Nanobody design against a Halomicrobium DUF2249 protein

The nanobody covered a patch of helices and an adjoining loop on a DUF2249 domain-containing protein from Halomicrobium, a surface mixing charged and hydrophobic side chains. Binding was never measured, and all structures and outcomes here were computed by a structure prediction model.

Target sequence: MAATRLDLRDVPPSERHPMIHTAFETLDSGEALEIVNDHEPRPLFYEFQAEVDAFDAESYVCERREEGKYVATLPKQ

Starting nanobody (VHH): QVQLVESGGGLVQAGGSLRLSCVVSGSTISTNIFGWYRQAPGKQRELVAAIFSGGGAHYVDSVKGRFTISKDNAKKTVYLQMNSLKPEDTADYFCNLWLDITGGDQVWGQGTQVTVSS

Structure prediction before any mutation:
């Protein structure tokens, strides 16, 4: 279940990286971060898989809800 | 304004090695996310490898164990070490910088050609 949701579509690109990492670090084990974006955030997934040990990459999902709205779920283990 | 300039491409026999370099200029940001892409004739540009701000790397399956991405922040340079090259690795190779972890803002180099002969 998502504990935090960040809608990035109106967030400046330079602010996204620290905002996402801070939000994920604040989660408790078993919680998830939801990211709302205008496209699938592939570099985000790859960085978390490569560098964030608490990220449960196997349970990551990204769903297109409508045109211009993607919701990525990053579970914390 | 950030510019990326690739070098190190060329003609090499199958089984050989090349090291590509990508020099970053016009920026003091050395912790950004970098990638190498390649584009074969008539195909779309595809990701090959990426290196992230903490030094972690991602590789596509077709190059795992053969290619190594690295960076030297002091030299503002990103490298792609390509070993055990195959004819299917023949492509233009492009260095890329993601300004946005969500993939929206990217800077590209002009590319360097790698040709692998059998």
């Amino acid at each position: 279940m998502a504990a935090t949701r960040l809608d990035l579509r109106d967030v400046p690109p330079s602010e996204r990286h620290p905002m996402i990492h801070t939000a994920f670090e604040t989660l408790d084990s078993g919680e998830a971060l939801e990211i709302v974006n205008d496209h699938e955030p592939r570099p985000l997934f790859y960085e978390f898989q490569a560098e964030v040990d608490a990220f449960d990459a196997e349970s990551y999902v990204c769903e297109r809800r409508e045109e211009g709205k993607y919701v990525a779920t990053l579970p914390k283990q | 304004q950030v510019q990326l300039v690739e070098s190190g491409g060329g003609l090499v026999q199958a089984g050989g090695s090349l090291r590509l370099s990508c020099v970053v200029s016009g920026s003091t940001i050395s912790t950004n996310i970098f990638g190498w892409y390649r584009q074969a004739p008539g195909k779309q540009r595809e990701l090959v490898a990426a290196i992230f701000s903490g030094g972690g790397a991602h590789y596509v399956d077709s190059v795992k164990g053969r290619f190594t991405i690295s960076k030297d922040n002091a030299k503002k340079t990103v490298y792609l070490q390509m070993n055990s090259l195959k004819p299917e690795d023949t492509a233009d190779y492009f260095c890329n910088l993601w300004l946005d972890i969500t993939g929206g803002d990217q800077v590209w180099g002009q590319g360097t050609q790698v040709t692998v002969s059998s």

Numbering runs sequentially along each chain and follows no antibody scheme. Initially, F52 in the binder's CDR2 loop lay against the target helix carrying Y46, E47, A50 and E51, while the backbone of binder residues 54 to 56 hydrogen-bonded to target E51. In CDR3, D100 formed a salt bridge with target R16, and I101 sat beside target L44. Each candidate was made from, and compared with, the parent sequence, meaning the best design so far. All mutations were in the binder.

1. G56F+L99Y+I101L+D105Q made binding less likely, by the model. In the parent, I101 had rested against target R16, H17 and L44, G56 had bonded to target E51, and L99 and D105 had only grazed target P13. The candidate could not be placed reliably, so no single mutation could be blamed.

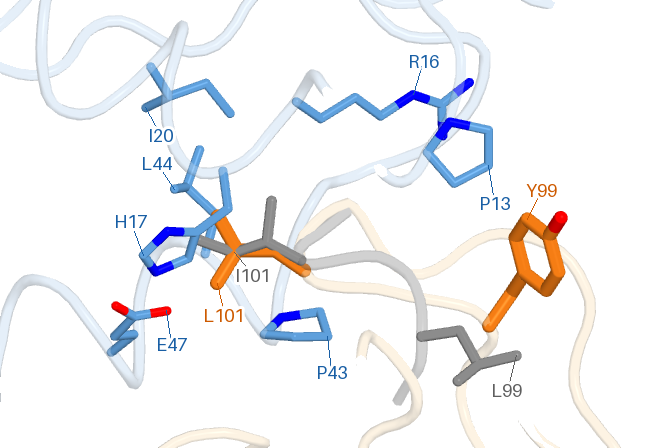
I101L and L99Y near target P13, R16, H17 and L44, with old side chains gray, new ones orange and target residues blue. The close-ups each come from a single predicted structure, whose polar contacts are dashed; the description keeps to bonds found in a majority of the models.

2. With F52W alone, the model found the nanobody far less likely to bind. F52 had lain across target Y46, E47, A50 and E51, and no dependable arrangement emerged with tryptophan. Both residues are aromatic, so the larger ring system may have fitted this helix face poorly.

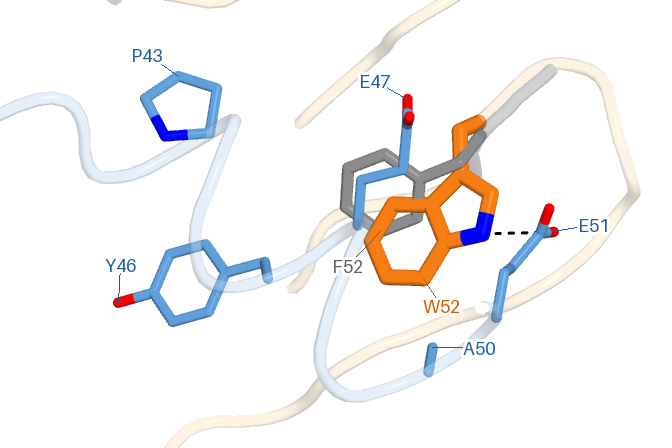
F52W beside target Y46, E47, A50 and E51.

3. I33M+F52L+G56D+D100E sharply lowered the modelled likelihood of binding. Its new contacts were uncertain. Leucine removed the aromatic ring at 52, aspartate added negative charge where the loop had met acidic target E51, and glutamate lengthened the side chain paired with target R16. Any of these could have hurt.

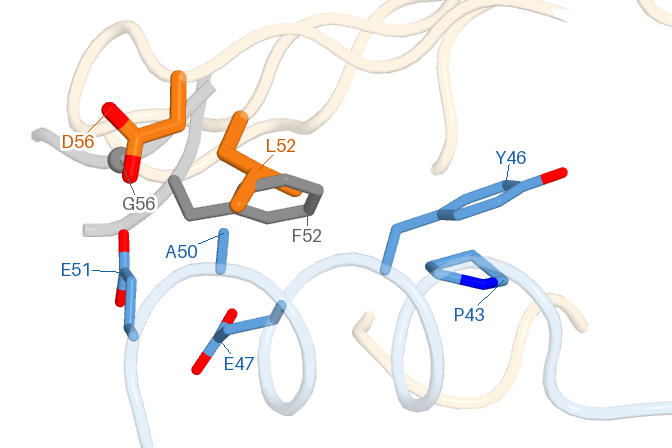
F52L and G56D with target Y46, E47, A50 and E51.

4. The candidate S53N+L99N+T102Q+G103F was far less likely to bind, by the model. S53 had hydrogen-bonded to target E47, and T102 to target R16 and, through its backbone, H39. Larger residues at 102 and 103 may have crowded the target loop, though the predicted complex was too uncertain to show this.

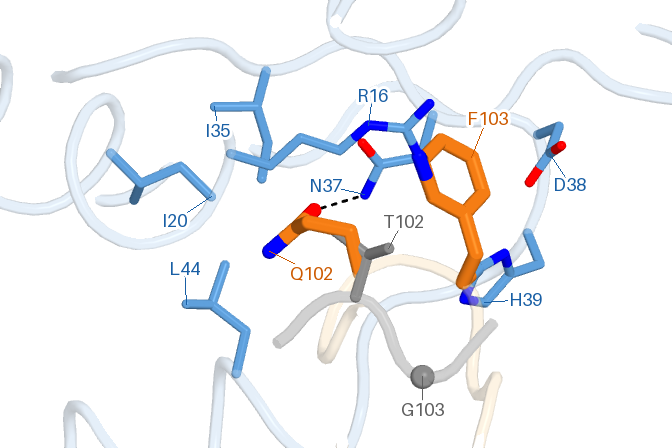
T102Q and G103F near target R16, N37, D38 and H39.

5. I101F left the predicted chance of binding about the same and was not kept. The ring left target R16 and reached I20, P43, E47 and F48, retaining H17 and the backbone hydrogen bond with L44. Binder T102 meanwhile lost target H39 and P41 but gained a backbone bond to N37. Gains and losses may have cancelled.

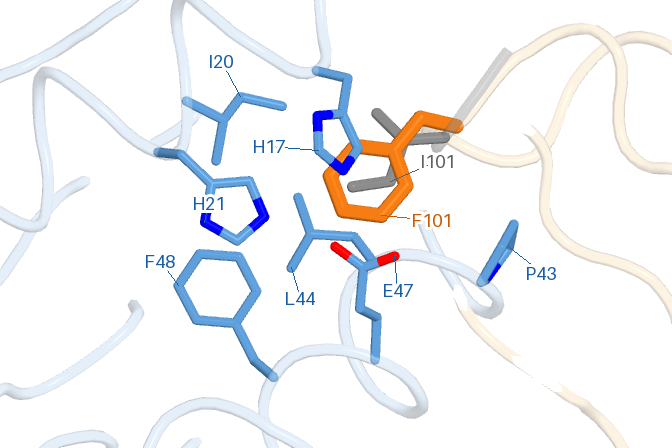
I101F among target H17, I20, L44, E47 and F48.

6. F52L+G56L+H58W+D100N made binding much less likely in the model, which found no convincing placement. F52 and H58 had both leaned on target Y46, and one became smaller while the other grew. Neutral asparagine also could not reproduce the salt bridge from D100 to target R16.

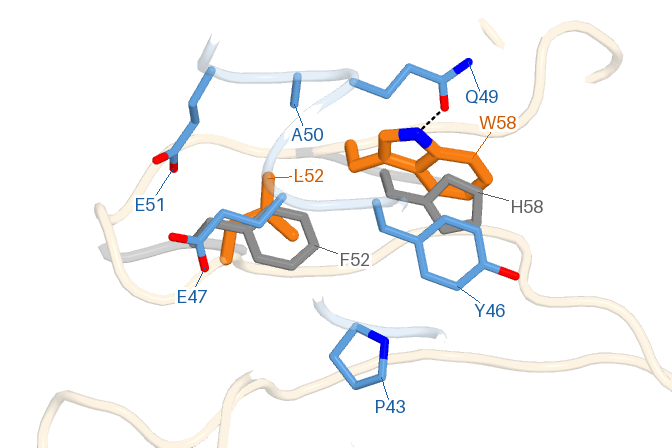
F52L and H58W around target Y46, E47 and A50.

7. T31S+G54R+H58L+I101F was more likely to bind, by the model, and became the parent sequence. In CDR1, S31 touched target H17, where threonine had made no steady contact. R54 kept the backbone bond to target E51 and added a salt bridge with it, L58 preserved the contact with target Y46, and F101 again reached target I20 and F48. Since I101F alone had changed little, the gain probably required at least one of the other mutations.

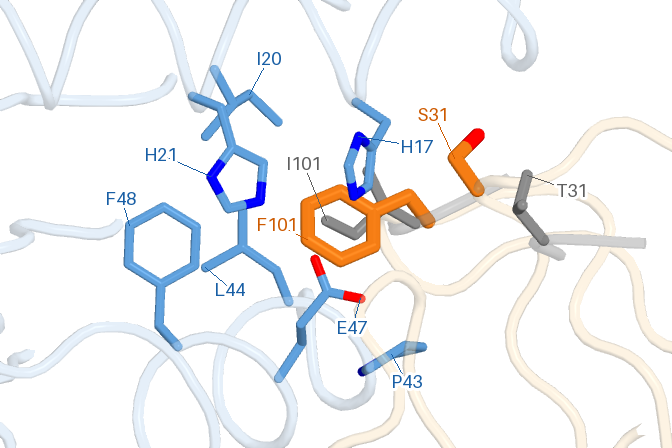
I101F and T31S with target H17, I20, L44 and F48.

8. Adding T28S+F34L+G56S raised the modelled likelihood of binding, and all three were carried forward. Serine kept glycine's backbone bond to target E51 and added a hydrogen bond from its hydroxyl, although binder R54 lost its salt bridge. Positions 28 and 34 made no steady target contact before or after. G56S was thus the most direct explanation, but an indirect effect from CDR1 remained possible.

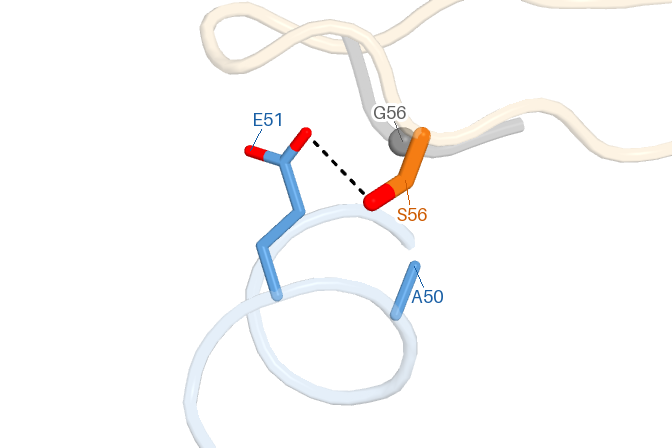
G56S next to target A50 and E51.

9. S53P made the nanobody more likely to bind, by the model, giving a new parent sequence. Serine had hydrogen-bonded to target H17, E47 and E51, whereas proline simply rested against E47, so the local contacts did not explain the gain. Proline restricts the backbone and may have held CDR2 in a suitable shape. Elsewhere, binder D100 no longer lay close to like-charged target D38, which may also have helped.

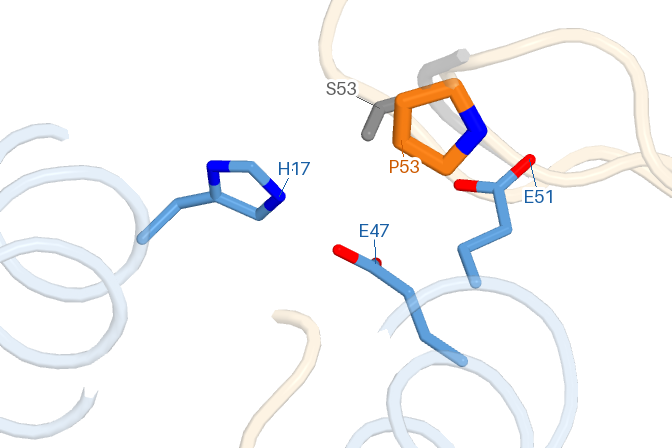
S53P near target H17, E47 and E51.

10. After I33V, binding was predicted to be far less likely. I33 in CDR1 had contacted target P43, and the valine candidate had no reliable placement. Valine is only one carbon smaller, which suggested that a close fit here supported either that contact or the neighbouring binder loops.

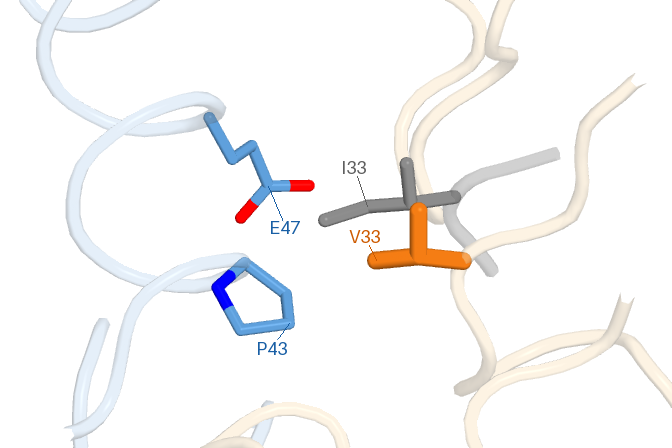
I33V beside target P43 and E47.

11. S31T+P53S+F101I, which restored three starting residues, was much less likely to bind, by the model. S53 regained hydrogen bonds to target E47 and E51, and T31 touched target H17. I101 returned to target R16 but gave up I20, E47 and F48. The recovered polar bonds apparently could not offset losing the proline and the aromatic ring, though the separate costs were unknown.

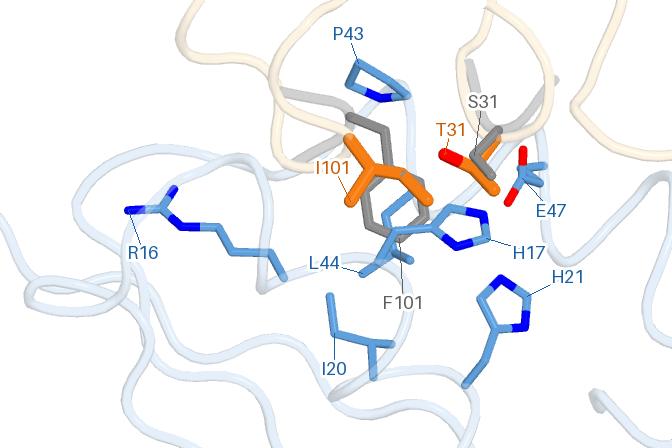
F101I and S31T among target R16, H17, I20 and L44.

12. For F52R+P53R+R54Y, the predicted chance of binding fell steeply, and no trustworthy contacts emerged. Arginine might seem suited to acidic target E47 and E51, but F52 and P53 had presented nonpolar rings to that helix. Long, flexible, charged side chains were probably poor substitutes for that shape.

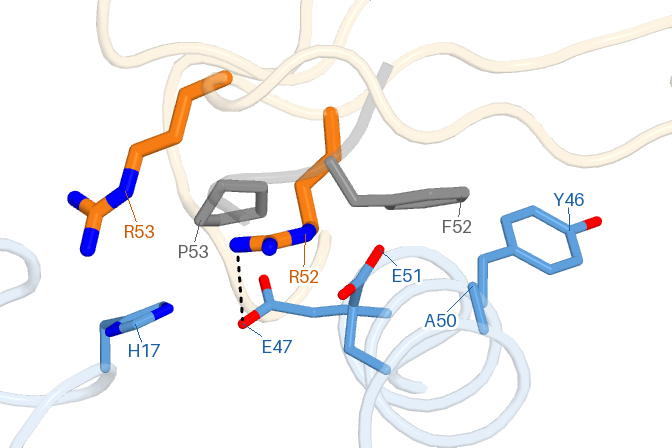
F52R and P53R near target Y46, E47 and E51.

13. I33L+F52Y+F101Y+G103K left the nanobody far less likely to bind, by the model, with its position unresolved. F101 had met hydrophobic target I20, L44 and F48, where a tyrosine hydroxyl could be costly to bury. The candidate also put a hydroxyl on the ring at 52, changed the branching at 33 and added bulk beside the target loop, so the cause stayed open.

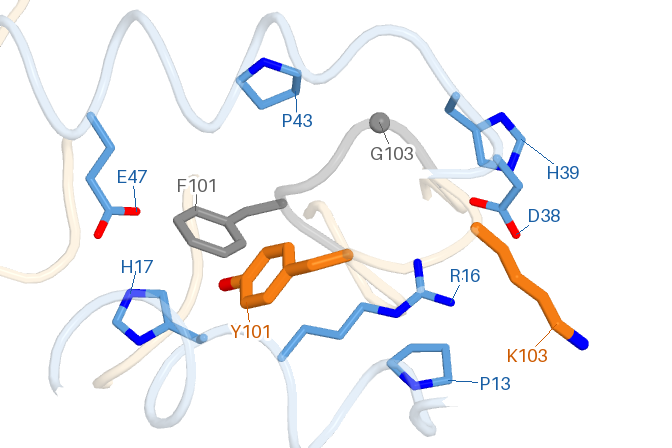
F101Y and G103K, overlaid on the parent's pose, with target R16, H17, D38 and H39.

14. With I33E+L58M+F101N+T102I, the model judged binding much less likely. Polar residues replaced hydrophobic I33 and F101, while isoleucine removed the hydroxyl of T102, which had hydrogen-bonded to target R16 and N37. L58 had only brushed target Y46. The new interface was undefined, but reversing the chemistry at these established contacts was a plausible cause.

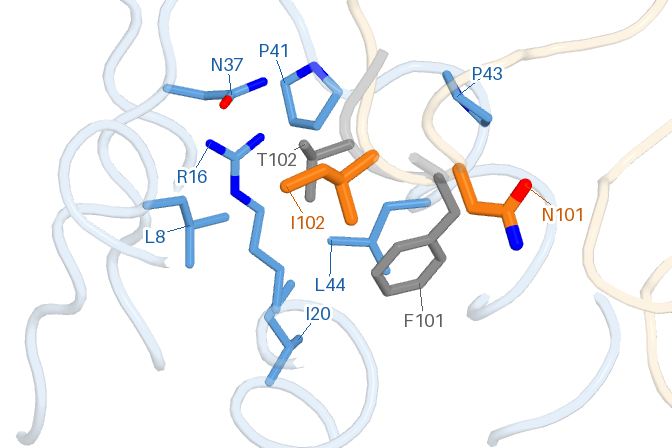
T102I and F101N near target R16, I20, N37 and L44.

15. F101W by itself greatly reduced the modelled likelihood of binding. Phenylalanine had fitted among target H17, I20, L44, E47 and F48, whereas the tryptophan candidate could not be positioned with confidence. As at 52, the site may have lacked room for a fused ring system.

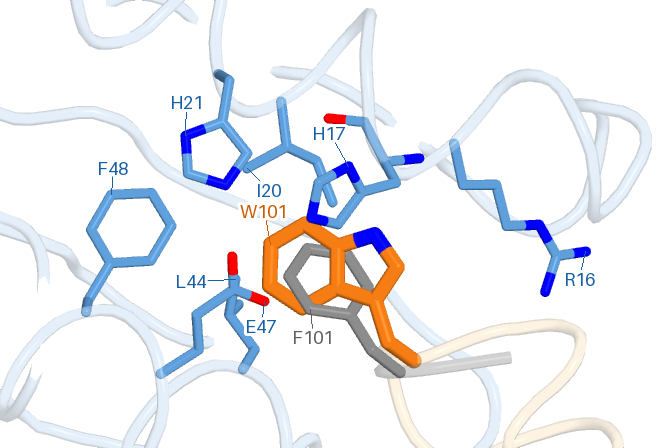
F101W among target H17, I20, L44, E47 and F48.

16. F52Y+R54N+S56R+T102L was far less likely to bind, by the model, and gave no clear complex. It removed the hydroxyls through which S56 had bonded to target E51 and T102 to target R16 and N37. Those losses, the added bulk or the altered ring at 52 could each have contributed.

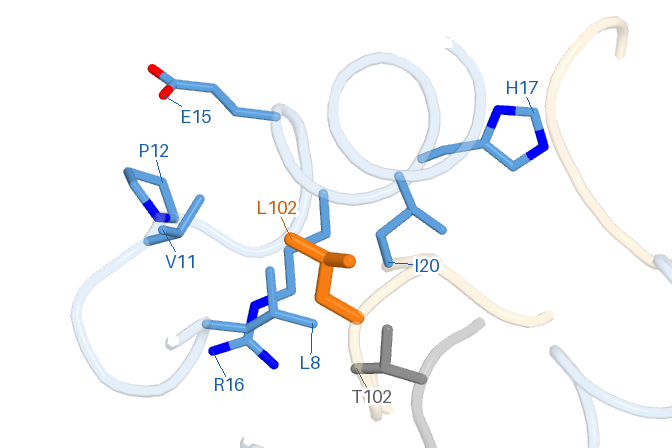
T102L, overlaid on the parent's pose, near target L8, R16, H17 and I20.

17. I33N+R54L+S56V made predicted binding far less likely. L54 and V56 both kept their backbone bonds to target E51, but valine lacked serine's side-chain bond and also touched target A50. N33 exchanged a nonpolar contact with target P43 for a hydrogen bond to its backbone. These modest shifts did not fully explain the drop, although candidate 10 had already shown position 33 to be sensitive.

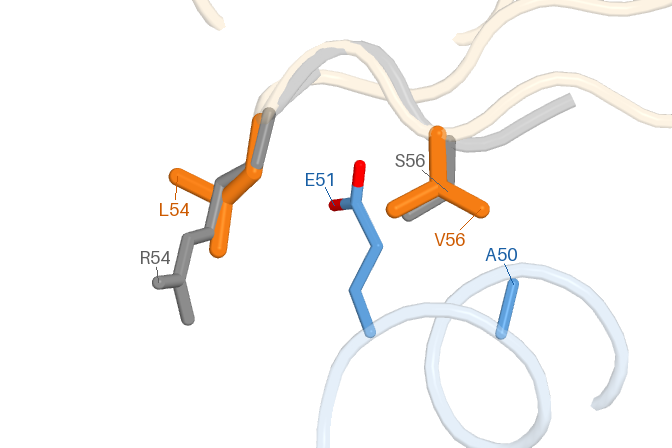
S56V and R54L beside target A50 and E51.

Candidate 9 was the best design overall and, by the model, far more likely to bind than the starting nanobody. It carried T28S+T31S+F34L+S53P+G54R+G56S+H58L+I101F, and its interface was predicted with confidence.

Final sequence: QVQLVESGGGLVQAGGSLRLSCVVSGSSISSNILGWYRQAPGKQRELVAAIFPRGSALYVDSVKGRFTISKDNAKKTVYLQMNSLKPEDTADYFCNLWLDFTGGDQVWGQGTQVTVSS

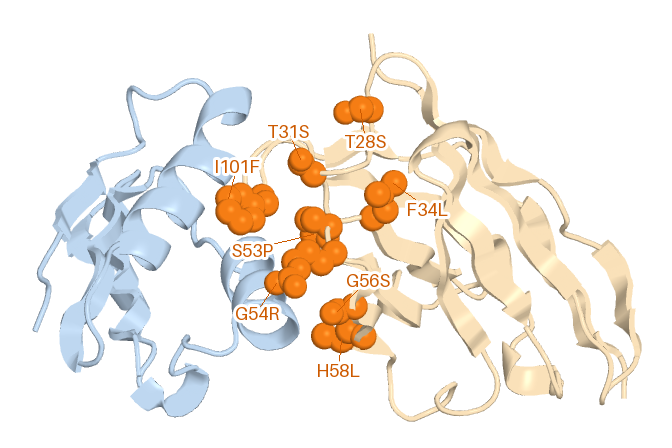
The final complex, with the target pale blue, the binder pale orange and side chains that differ from the start as orange spheres.

The predictions favored a binder that held this target mainly through CDR2 and CDR3. In CDR2, they favored phenylalanine at 52 across the helix from target Y46 to E51, and proline at 53 against target E47. The backbone of 54 to 56 gripped target E51, aided by a small hydroxyl side chain at 56.

In CDR3, the favored design placed phenylalanine at 101 among target I20, L44 and F48, although that mutation brought no gain alone. It kept acidic D100 against target R16 and small, polar T102 by target R16 and N37, neither of which was varied in isolation. Hydrophobic binder I33 and W98 covered target P43.

The clearest things to avoid, according to the model, were tryptophan at 52 or 101 and valine at 33. Every candidate that altered I33, F52, D100 or T102 was predicted to be far less likely to bind, though most carried other mutations too.